A binder for this site on BssR, a biofilm regulator of Shigella flexneri, faces a problem of mixed chemistry. Leucines and a tryptophan lie among amides and histidines, and acidic side chains sit close to basic ones. Covering the nonpolar groups risks stripping water from their polar neighbours, while a charge that attracts one residue may repel the next.

The target sequence is: MFVDRQRIDLLNRLIDARVDLAAYVQLRKAKGYMSVSESNHLRDNFFKLNRELHDKSLRLNLHLDQEEWSALHHAEEALATAAVCLMSGHHDCPTVITVNADKLENCLMSLTLSIQSLQKHAMLEKA

The starting binder is an antibody Fv: VH: QVQLQESGPGLVKPSETLSLTCTVSGFSVKKYAHHWVRQAPGKGLEWLGVISFRGQTYYNTPFTSRLTISVDTSKNQFSLKLSSVTAADTAVYYCARLRHRALTHWGQGTLVTVSS VL: EIVLTQSPDFQSVTPKEKVTITCRASQSIEDSVHWYQQKPDQSPKLLIKHTSILASGIPSRFSGSGSGTDFTLTINSLEAEDAATYYCQQFSEDTMTFGQGTKLEIK

Folding the sequences together gives this model.
Amino acid sequence: MFVDRQRIDLLNRLIDARVDLAAYVQLRKAKGYMSVSESNHLRDNFFKLNRELHDKSLRLNLHLDQEEWSALHHAEEALATAAVCLMSGHHDCPTVITVNADKLENCLMSLTLSIQSLQKHAMLEKA
Amino acid sequence: QVQLQESGPGLVKPSETLSLTCTVSGFSVKKYAHHWVRQAPGKGLEWLGVISFRGQTYYNTPFTSRLTISVDTSKNQFSLKLSSVTAADTAVYYCARLRHRALTHWGQGTLVTVSS
Amino acid sequence: EIVLTQSPDFQSVTPKEKVTITCRASQSIEDSVHWYQQKPDQSPKLLIKHTSILASGIPSRFSGSGSGTDFTLTINSLEAEDAATYYCQQFSEDTMTFGQGTKLEIK
Repeated sequence: MFVDRQRIDLLNRLIDARVDLAAYVQLRKAKGYMSVSESNHLRDNFFKLNRELHDKSLRLNLHLDQEEWSALHHAEEALATAAVCLMSGHHDCPTVITVNADKLENCLMSLTLSIQSLQKHAMLEKA
Repeated sequence: QVQLQESGPGLVKPSETLSLTCTVSGFSVKKYAHHWVRQAPGKGLEWLGVISFRGQTYYNTPFTSRLTISVDTSKNQFSLKLSSVTAADTAVYYCARLRHRALTHWGQGTLVTVSS
Repeated sequence: EIVLTQSPDFQSVTPKEKVTITCRASQSIEDSVHWYQQKPDQSPKLLIKHTSILASGIPSRFSGSGSGTDFTLTINSLEAEDAATYYCQQFSEDTMTFGQGTKLEIK
């Protein structure tokens, strides 16, 4: 499906996104609110990665098996849902936002599972 | 165990349609992309086309007007039809399963001769 | 379309010698190249996937390397059973192509 370099690059970017989402959720739960600037930055990164994943999956449609497609689709959905959530909270003042932490945790779980699935496919490349 | 096997007539008349079926076992045909490849006697491998796990097809340019690849999930099979054949279409035809951009499993091949 | 050109077309080789077969792409491949072995009257068999990864059950005397436009298949100590035709293959975008083949014979 993917060449080794492309698969490693995509996987590393998804792992980085997961780390960023996990850190955000931890801070949100501890503080009860987050800065609008920080939330928008993460949202924008997630939308960018979501668009890149979608474009790659379309270009590789003839190459994917069902498990690979499902893992990519779930990652795309998790990133899009998280991005929308990061801009959908309430504001006590213009510079802070309170986002739905439970919804972000669900997105984090979905992303984690999709990364694990993609890692299994990368491991299948070895003899 | 993963197996693919081609079946169909070994002799086809010029101008008629060559029709082959690949029966797969050990996996579900709908979960993978599948390819047809042919080899004229004494020649190299020639890719014909692919059908994706989602049922999308793409054919090698010389065959776009004559080739149809399809899937029958209820029979765990995929098929090839090549219309308007000539002697140039005489070849061994292989079906193959794609995994991670490589053709990991191949059928045994079936010779199709186009002759009057 | 990406054209794969193999070199040599044919080689007669002494057993236990090292053999190198090259595959050159007409343009840079972001993807990997795969290698197949075809013995007389048999189906092709996947030999090396993703440029350098041996397929299951393939002896360690086979190895592959390369990137971009230049790829190689190496047989480090040729055995009589290695007499076959070898093909490289790529599947970037929508079109799969094979090299023209390299036939190895044993002296």

Both the complexes and the binding outcomes described here come from computation, not measurement. Binder residues are labelled heavy or light, and all others belong to the target. Numbering runs sequentially along each chain and follows no antibody convention.

## Variant 1: light K49H

If light K49H is applied to the starting design, predicted binding stays flat. This framework lysine rests against target Glu125, whereas histidine lies against Leu124. Heavy Arg99 gains hydrogen bonds to the target backbone, but heavy His100 loses its packing against Glu125. The exchanges appear to cancel, and lysine stays.

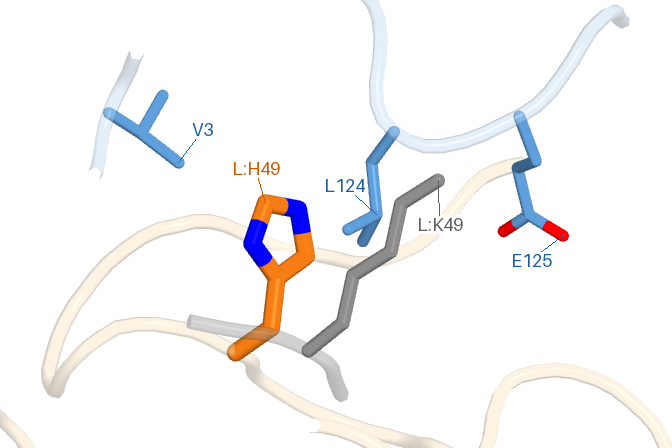
Light K49H beside target Val3, Leu124 and Glu125, with the old side chain gray, the new one orange and target residues blue. These views use one predicted model apiece and draw its polar contacts as dashes; the description keeps to bonds found in a majority of the models.

## Variant 2: light I53E

The next change is light I53E, in CDR-L2, and computed binding is about the same. Isoleucine leans on target Lys126. Glutamate forms a salt bridge with that lysine but also approaches Glu125, so repulsion plausibly offsets attraction. The mutation is dropped.

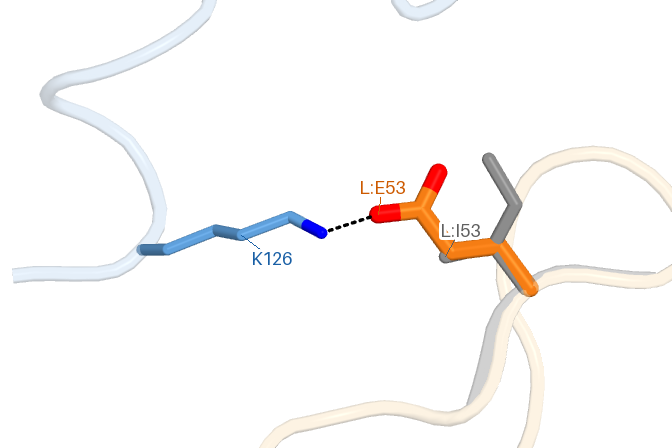
Light I53E near target Lys126, with the old binder laid onto the new pose.

## Variant 3: heavy F53M

Here heavy F53M is evaluated, and the result is a far looser predicted binder than the starting design. This CDR-H2 phenylalanine spreads across target Leu64, Asp65, Gln66 and Trp69. The methionine variant cannot be placed reliably on the target, so contacts cannot explain the loss. Phenylalanine stays.

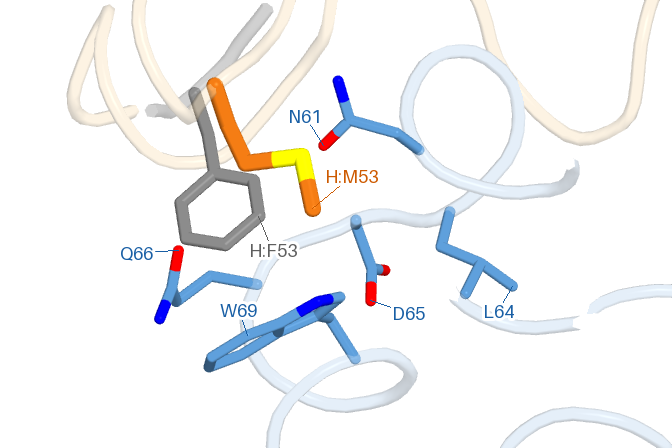
Heavy F53M with target Asn61, Leu64, Asp65, Gln66 and Trp69.

## Variant 4: heavy F53V

If heavy F53V is applied instead, binding is expected to hold level. Valine keeps the contacts with target Leu64, Asp65 and Gln66 but misses Trp69. Elsewhere some packing is lost, and heavy Lys31 gains a salt bridge to Glu67. The ring thus seems dispensable here, though the starting design remains the best so far.

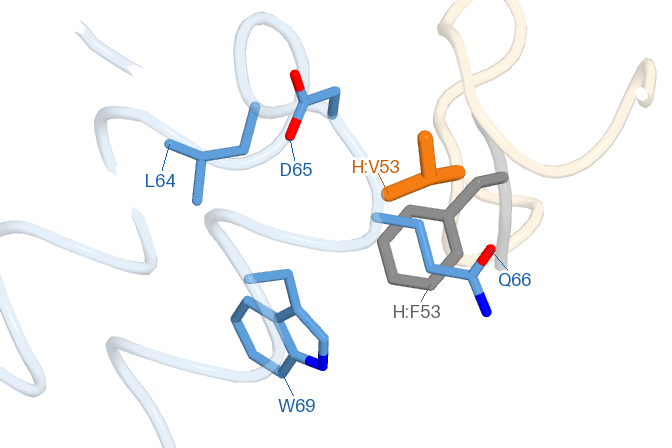
Heavy F53V with target Leu64, Asp65, Gln66 and Trp69.

## Variant 5: mutations in both chains

Four changes come together: heavy F53M and R101M, and light I53S and F91Y. The predicted outcome is a steep decline. The original residues touch the target patch around Gln66 (heavy Phe53), His63 (heavy Arg101 and light Phe91) and Lys126 (light Ile53). No dependable pose emerges for their replacements, and none is kept. Heavy F53M may suffice for the loss, as in variant 3, so the others cannot be judged.

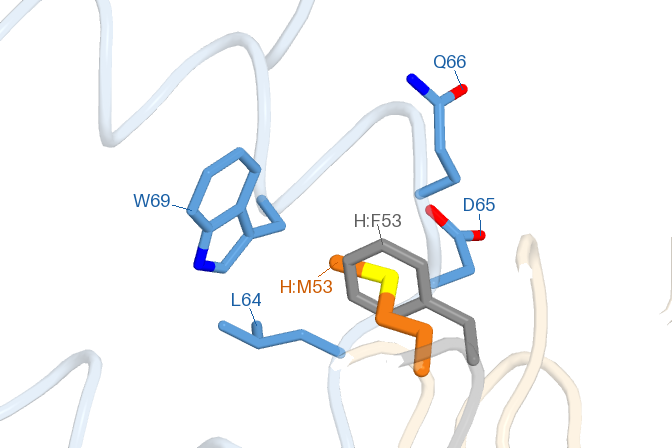
Heavy F53M, one of the four mutations, with target Leu64, Asp65, Gln66 and Trp69.

## Variant 6: heavy F53V and R101E

Under evaluation are heavy F53V and R101E, which together give a tighter predicted binder. In CDR-H3, heavy Arg101 merely lies against target His63. Glutamate keeps that contact, adds a hydrogen bond to it and forms a salt bridge with Arg7, despite the nearby Asp4. Heavy Val53 touches only Asp65 and Gln66. Since valine alone is neutral, the charge reversal probably supplies the gain. This becomes the best design so far.

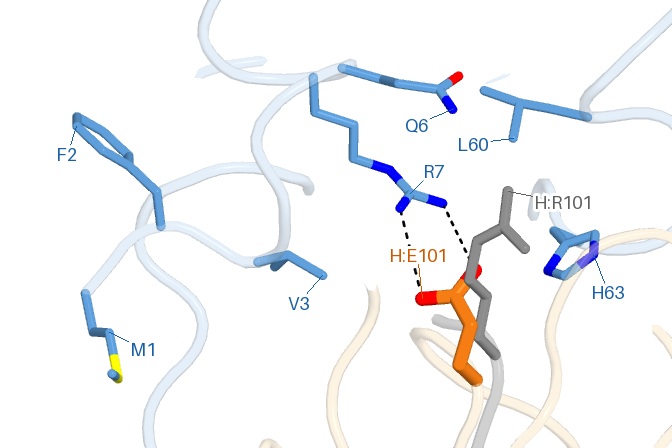
Heavy R101E among target residues including Val3, Arg7 and His63.

## Variant 7: light D31R

If light D31R is added, modelled binding falls sharply. This CDR-L1 aspartate sits near the like charge of target Asp4, whereas arginine hydrogen-bonds to Gln6 and His63. Locally that looks favourable, but heavy Glu101 loses both its salt bridge to Arg7 and its hydrogen bond to His63. The arginine may disrupt a more valuable network than it builds, and it is discarded.

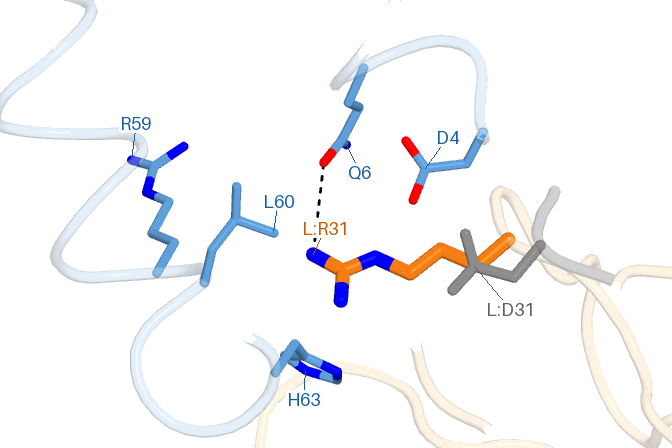
Light D31R with target Asp4, Gln6, Arg59, Leu60 and His63.

## Variant 8: mutations in three loops

The binder receives heavy V53F, R54S and L98Y, with light V33L. Predicted binding declines. Heavy Phe53 regains target Leu64 and Trp69, heavy Ser54 trades arginine's contact with Trp69 for a hydrogen bond to Asn61, and heavy Tyr98 adds one to His63. Light position 33 makes no lasting contact either way. The pose shifts, and the salt bridge from heavy Arg99 to Glu125 is lost. No single mutation can be blamed, and the set is dropped.

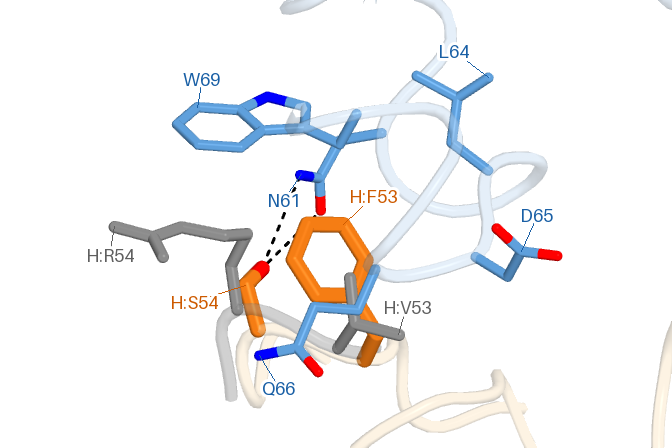
Heavy V53F and R54S with target Asn61, Leu64, Asp65, Gln66 and Trp69.

## Variant 9: heavy H100R

Heavy H100R is tested next, giving a slightly tighter predicted binder than the best design so far. Histidine hydrogen-bonds to target Glu68 and the His121 backbone. The longer, charged arginine forms salt bridges with both Asp4 and Glu68 and lies along His121, Ala122 and Glu125. Its closeness to target Arg7 may limit the benefit. The mutation is carried forward.

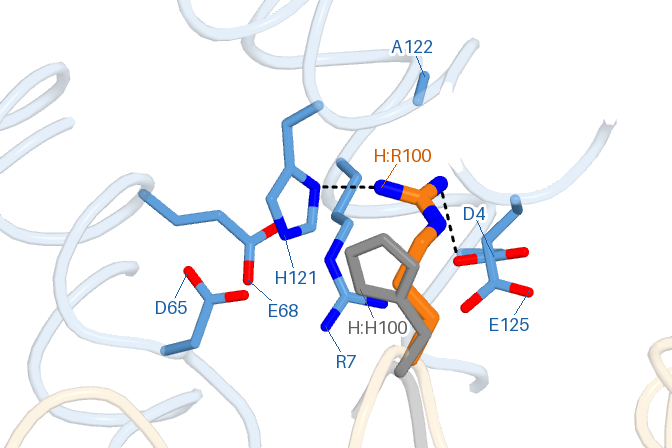
Heavy H100R among target residues including Asp4, Arg7, Glu68, His121 and Glu125.

## Variant 10: heavy K31S

If heavy K31S is applied in CDR-H1, binding is predicted to go down. The backbone hydrogen bond to target Gln66 survives, but serine lacks lysine's packing against that residue. Losing the long hydrocarbon stem may account for the decline, and the variant is set aside.

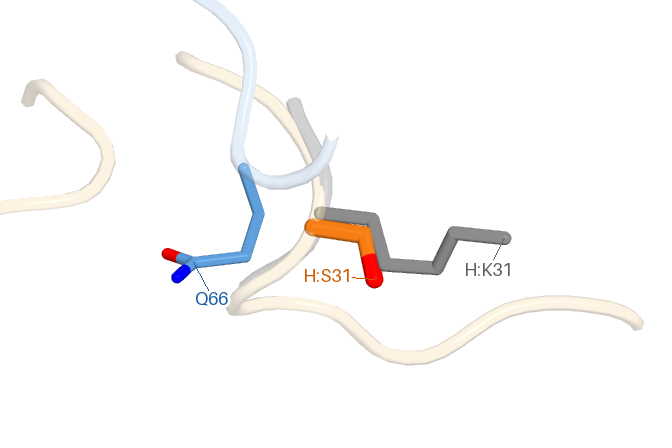
Heavy K31S beside target Gln66.

## Variant 11: CDR-H1 and CDR-H2

The heavy chain takes K31S, A33S, V53F and R54N, and the computed outcome is a slight improvement. Heavy Ser31 now makes a second hydrogen bond to target Gln66. Heavy Ser33 bonds to the backbone of Leu62, a residue that alanine only grazes. Heavy Asn54 gives up arginine's contact with Trp69 to bond with Asn61, while heavy Phe53 reaches Trp69 and Leu64.

All four are kept, and the credit cannot be divided. A mutation that is unfavourable alone, as heavy K31S is, can still belong to a favourable set.

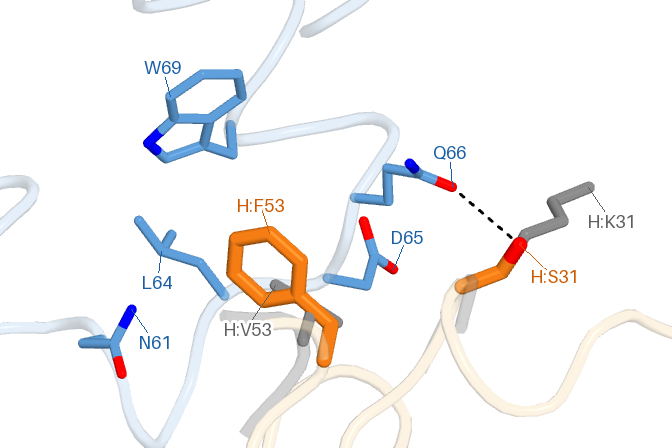
Heavy V53F and K31S with target Asn61, Leu64, Asp65, Gln66 and Trp69.

## Variant 12: heavy L98Y

Heavy L98Y is now evaluated alone, and the modelled binder is far looser than the best design so far. Tyrosine preserves leucine's packing against target His63 and adds a hydrogen bond. However, heavy Val50 loses Leu62 and heavy Ser52 loses Asn61, suggesting that the bulkier ring pushes this target segment away from CDR-H2. Leucine stays.

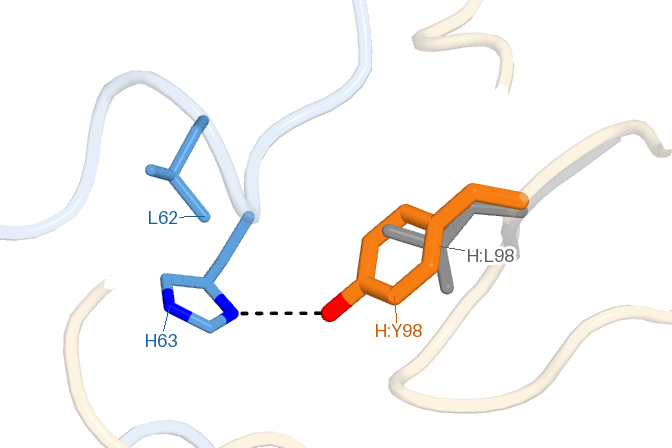
Heavy L98Y beside target Leu62 and His63.

## Variant 13: mutations in four loops

If heavy S33P and F53V are applied with light E30D and D94G, expected binding drops. Heavy Pro33 touches target Leu64 and Asp65 but cannot donate serine's hydrogen bond to Leu62, and heavy Val53 loses Leu64. Light Asp30 preserves the salt bridge to Arg5, while light Gly94 exchanges packing against Leu62 for a backbone hydrogen bond to His63. Hydrogen bonds lost by heavy Ser31 and Ser52 may also matter. No cause is isolated, and none of the four is kept.

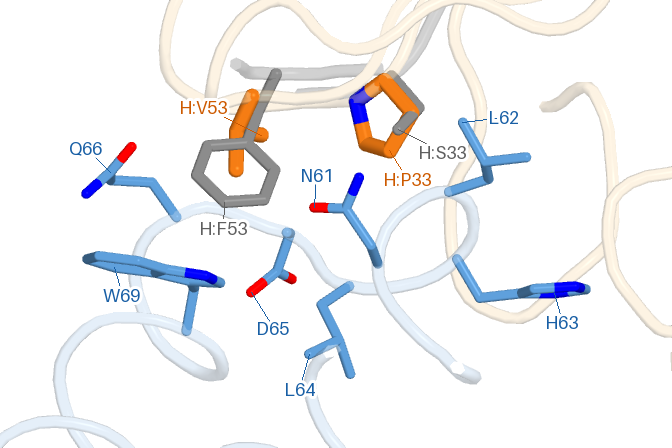
Heavy F53V and S33P with target Asn61 through Gln66 and Trp69.

## Variant 14: heavy S52T and light H50N

Two changes are made, heavy S52T and light H50N, and the prediction is a decline. Heavy Ser52 fits against target Asn61 and Leu62 and hydrogen-bonds to the former, whereas threonine scarcely reaches either. Light Asn50 leaves histidine's partner, Glu125, for Met1 and Asp4. Either lost anchor could be responsible, and both mutations are dropped.

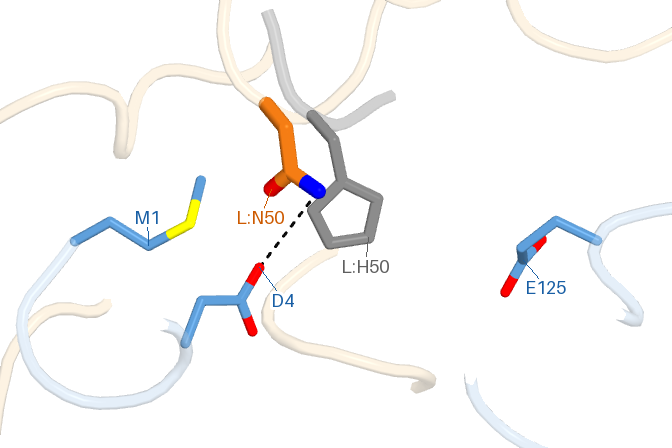
Light H50N with target Met1, Asp4 and Glu125.

## Variant 15: heavy Q56V

The mutation under test is heavy Q56V, and it yields a slightly tighter predicted binder. In the best design so far, this CDR-H2 glutamine touches target Asn61 without hydrogen-bonding to it. Valine contacts both Asn61 and Leu62, plausibly replacing an idle amide with useful nonpolar surface. It is carried forward.

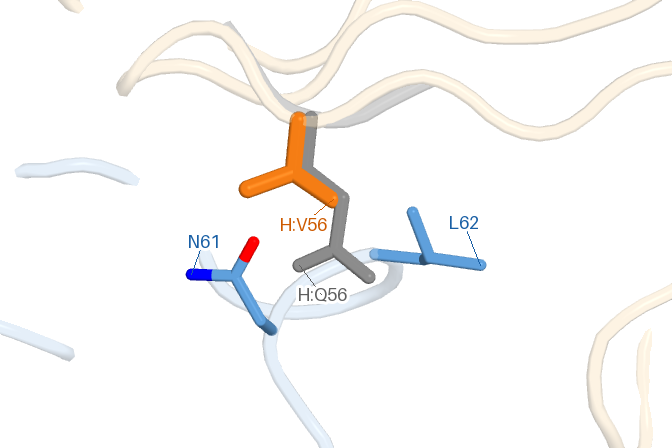
Heavy Q56V beside target Asn61 and Leu62.

## Variant 16: heavy S31H

If heavy S31H is applied, computed binding stays about level. Histidine keeps both hydrogen bonds to target Gln66 and also rests against it. The contacts do not explain why this brings no gain, and serine is retained.

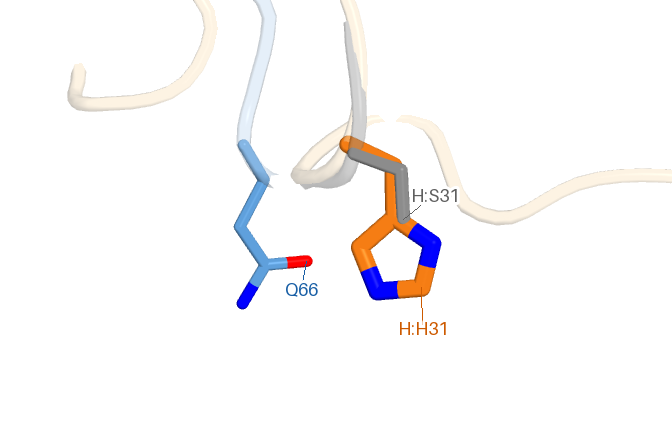
Heavy S31H beside target Gln66.

## Variant 17: heavy R99K and light K49A

The binder receives heavy R99K and light K49A, and predicted binding weakens. Both original residues form salt bridges with target Glu125. Heavy Lys99 keeps its bridge but loses His121, while light Ala49 leaves Glu125 and only brushes Leu124. Heavy Arg100 also loses its bridge to Glu68. A thinner charge network is the likely cause, though the two mutations are not separated. Neither is kept.

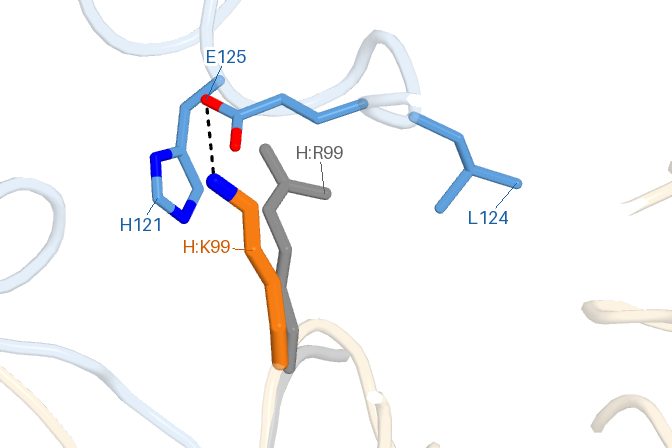
Heavy R99K with target His121, Leu124 and Glu125.

## The resulting design

The best design overall is variant 15, which carries heavy K31S, A33S, R54N, Q56V, H100R and R101E with an unchanged light chain. It is predicted to bind far better than the starting design, and its interface is modelled with confidence.

Its sequence is: VH: QVQLQESGPGLVKPSETLSLTCTVSGFSVKSYSHHWVRQAPGKGLEWLGVISFNGVTYYNTPFTSRLTISVDTSKNQFSLKLSSVTAADTAVYYCARLRREALTHWGQGTLVTVSS VL: EIVLTQSPDFQSVTPKEKVTITCRASQSIEDSVHWYQQKPDQSPKLLIKHTSILASGIPSRFSGSGSGTDFTLTINSLEAEDAATYYCQQFSEDTMTFGQGTKLEIK

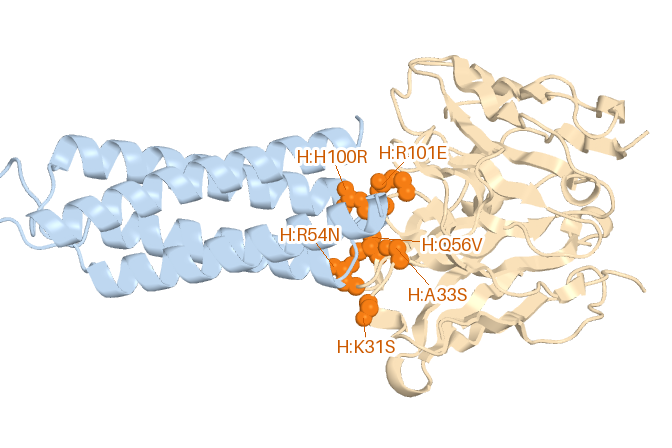
The whole final complex, with the target pale blue, the binder pale orange and side chains that differ from the start as orange spheres.

## What the target asks of a binder

The predictions favour charges matched to individual partners. An acid at heavy 101 engages target Arg7 and His63, while arginine at heavy 100 spans Asp4 and Glu68. Heavy Arg99, light Lys49 and light His50 hold Glu125, and light Glu30 pairs with Arg5.

Along target Asn61 to Gln66, the favoured combination places small hydrogen-bonding side chains at heavy 31, 33, 52 and 54 among nonpolar ones. Heavy Val50, Val56 and Tyr58 cover Leu62, and heavy Leu98 and light Phe91 meet His63. Phenylalanine at heavy 53 reaches Trp69, although valine is tolerated in some settings.

The predictions argue most strongly against methionine at heavy 53, tyrosine at heavy 98 and arginine at light 31. The latter two suggest the same caution: avoid adding a hydrogen bond to target His63 at the expense of the contacts already around it.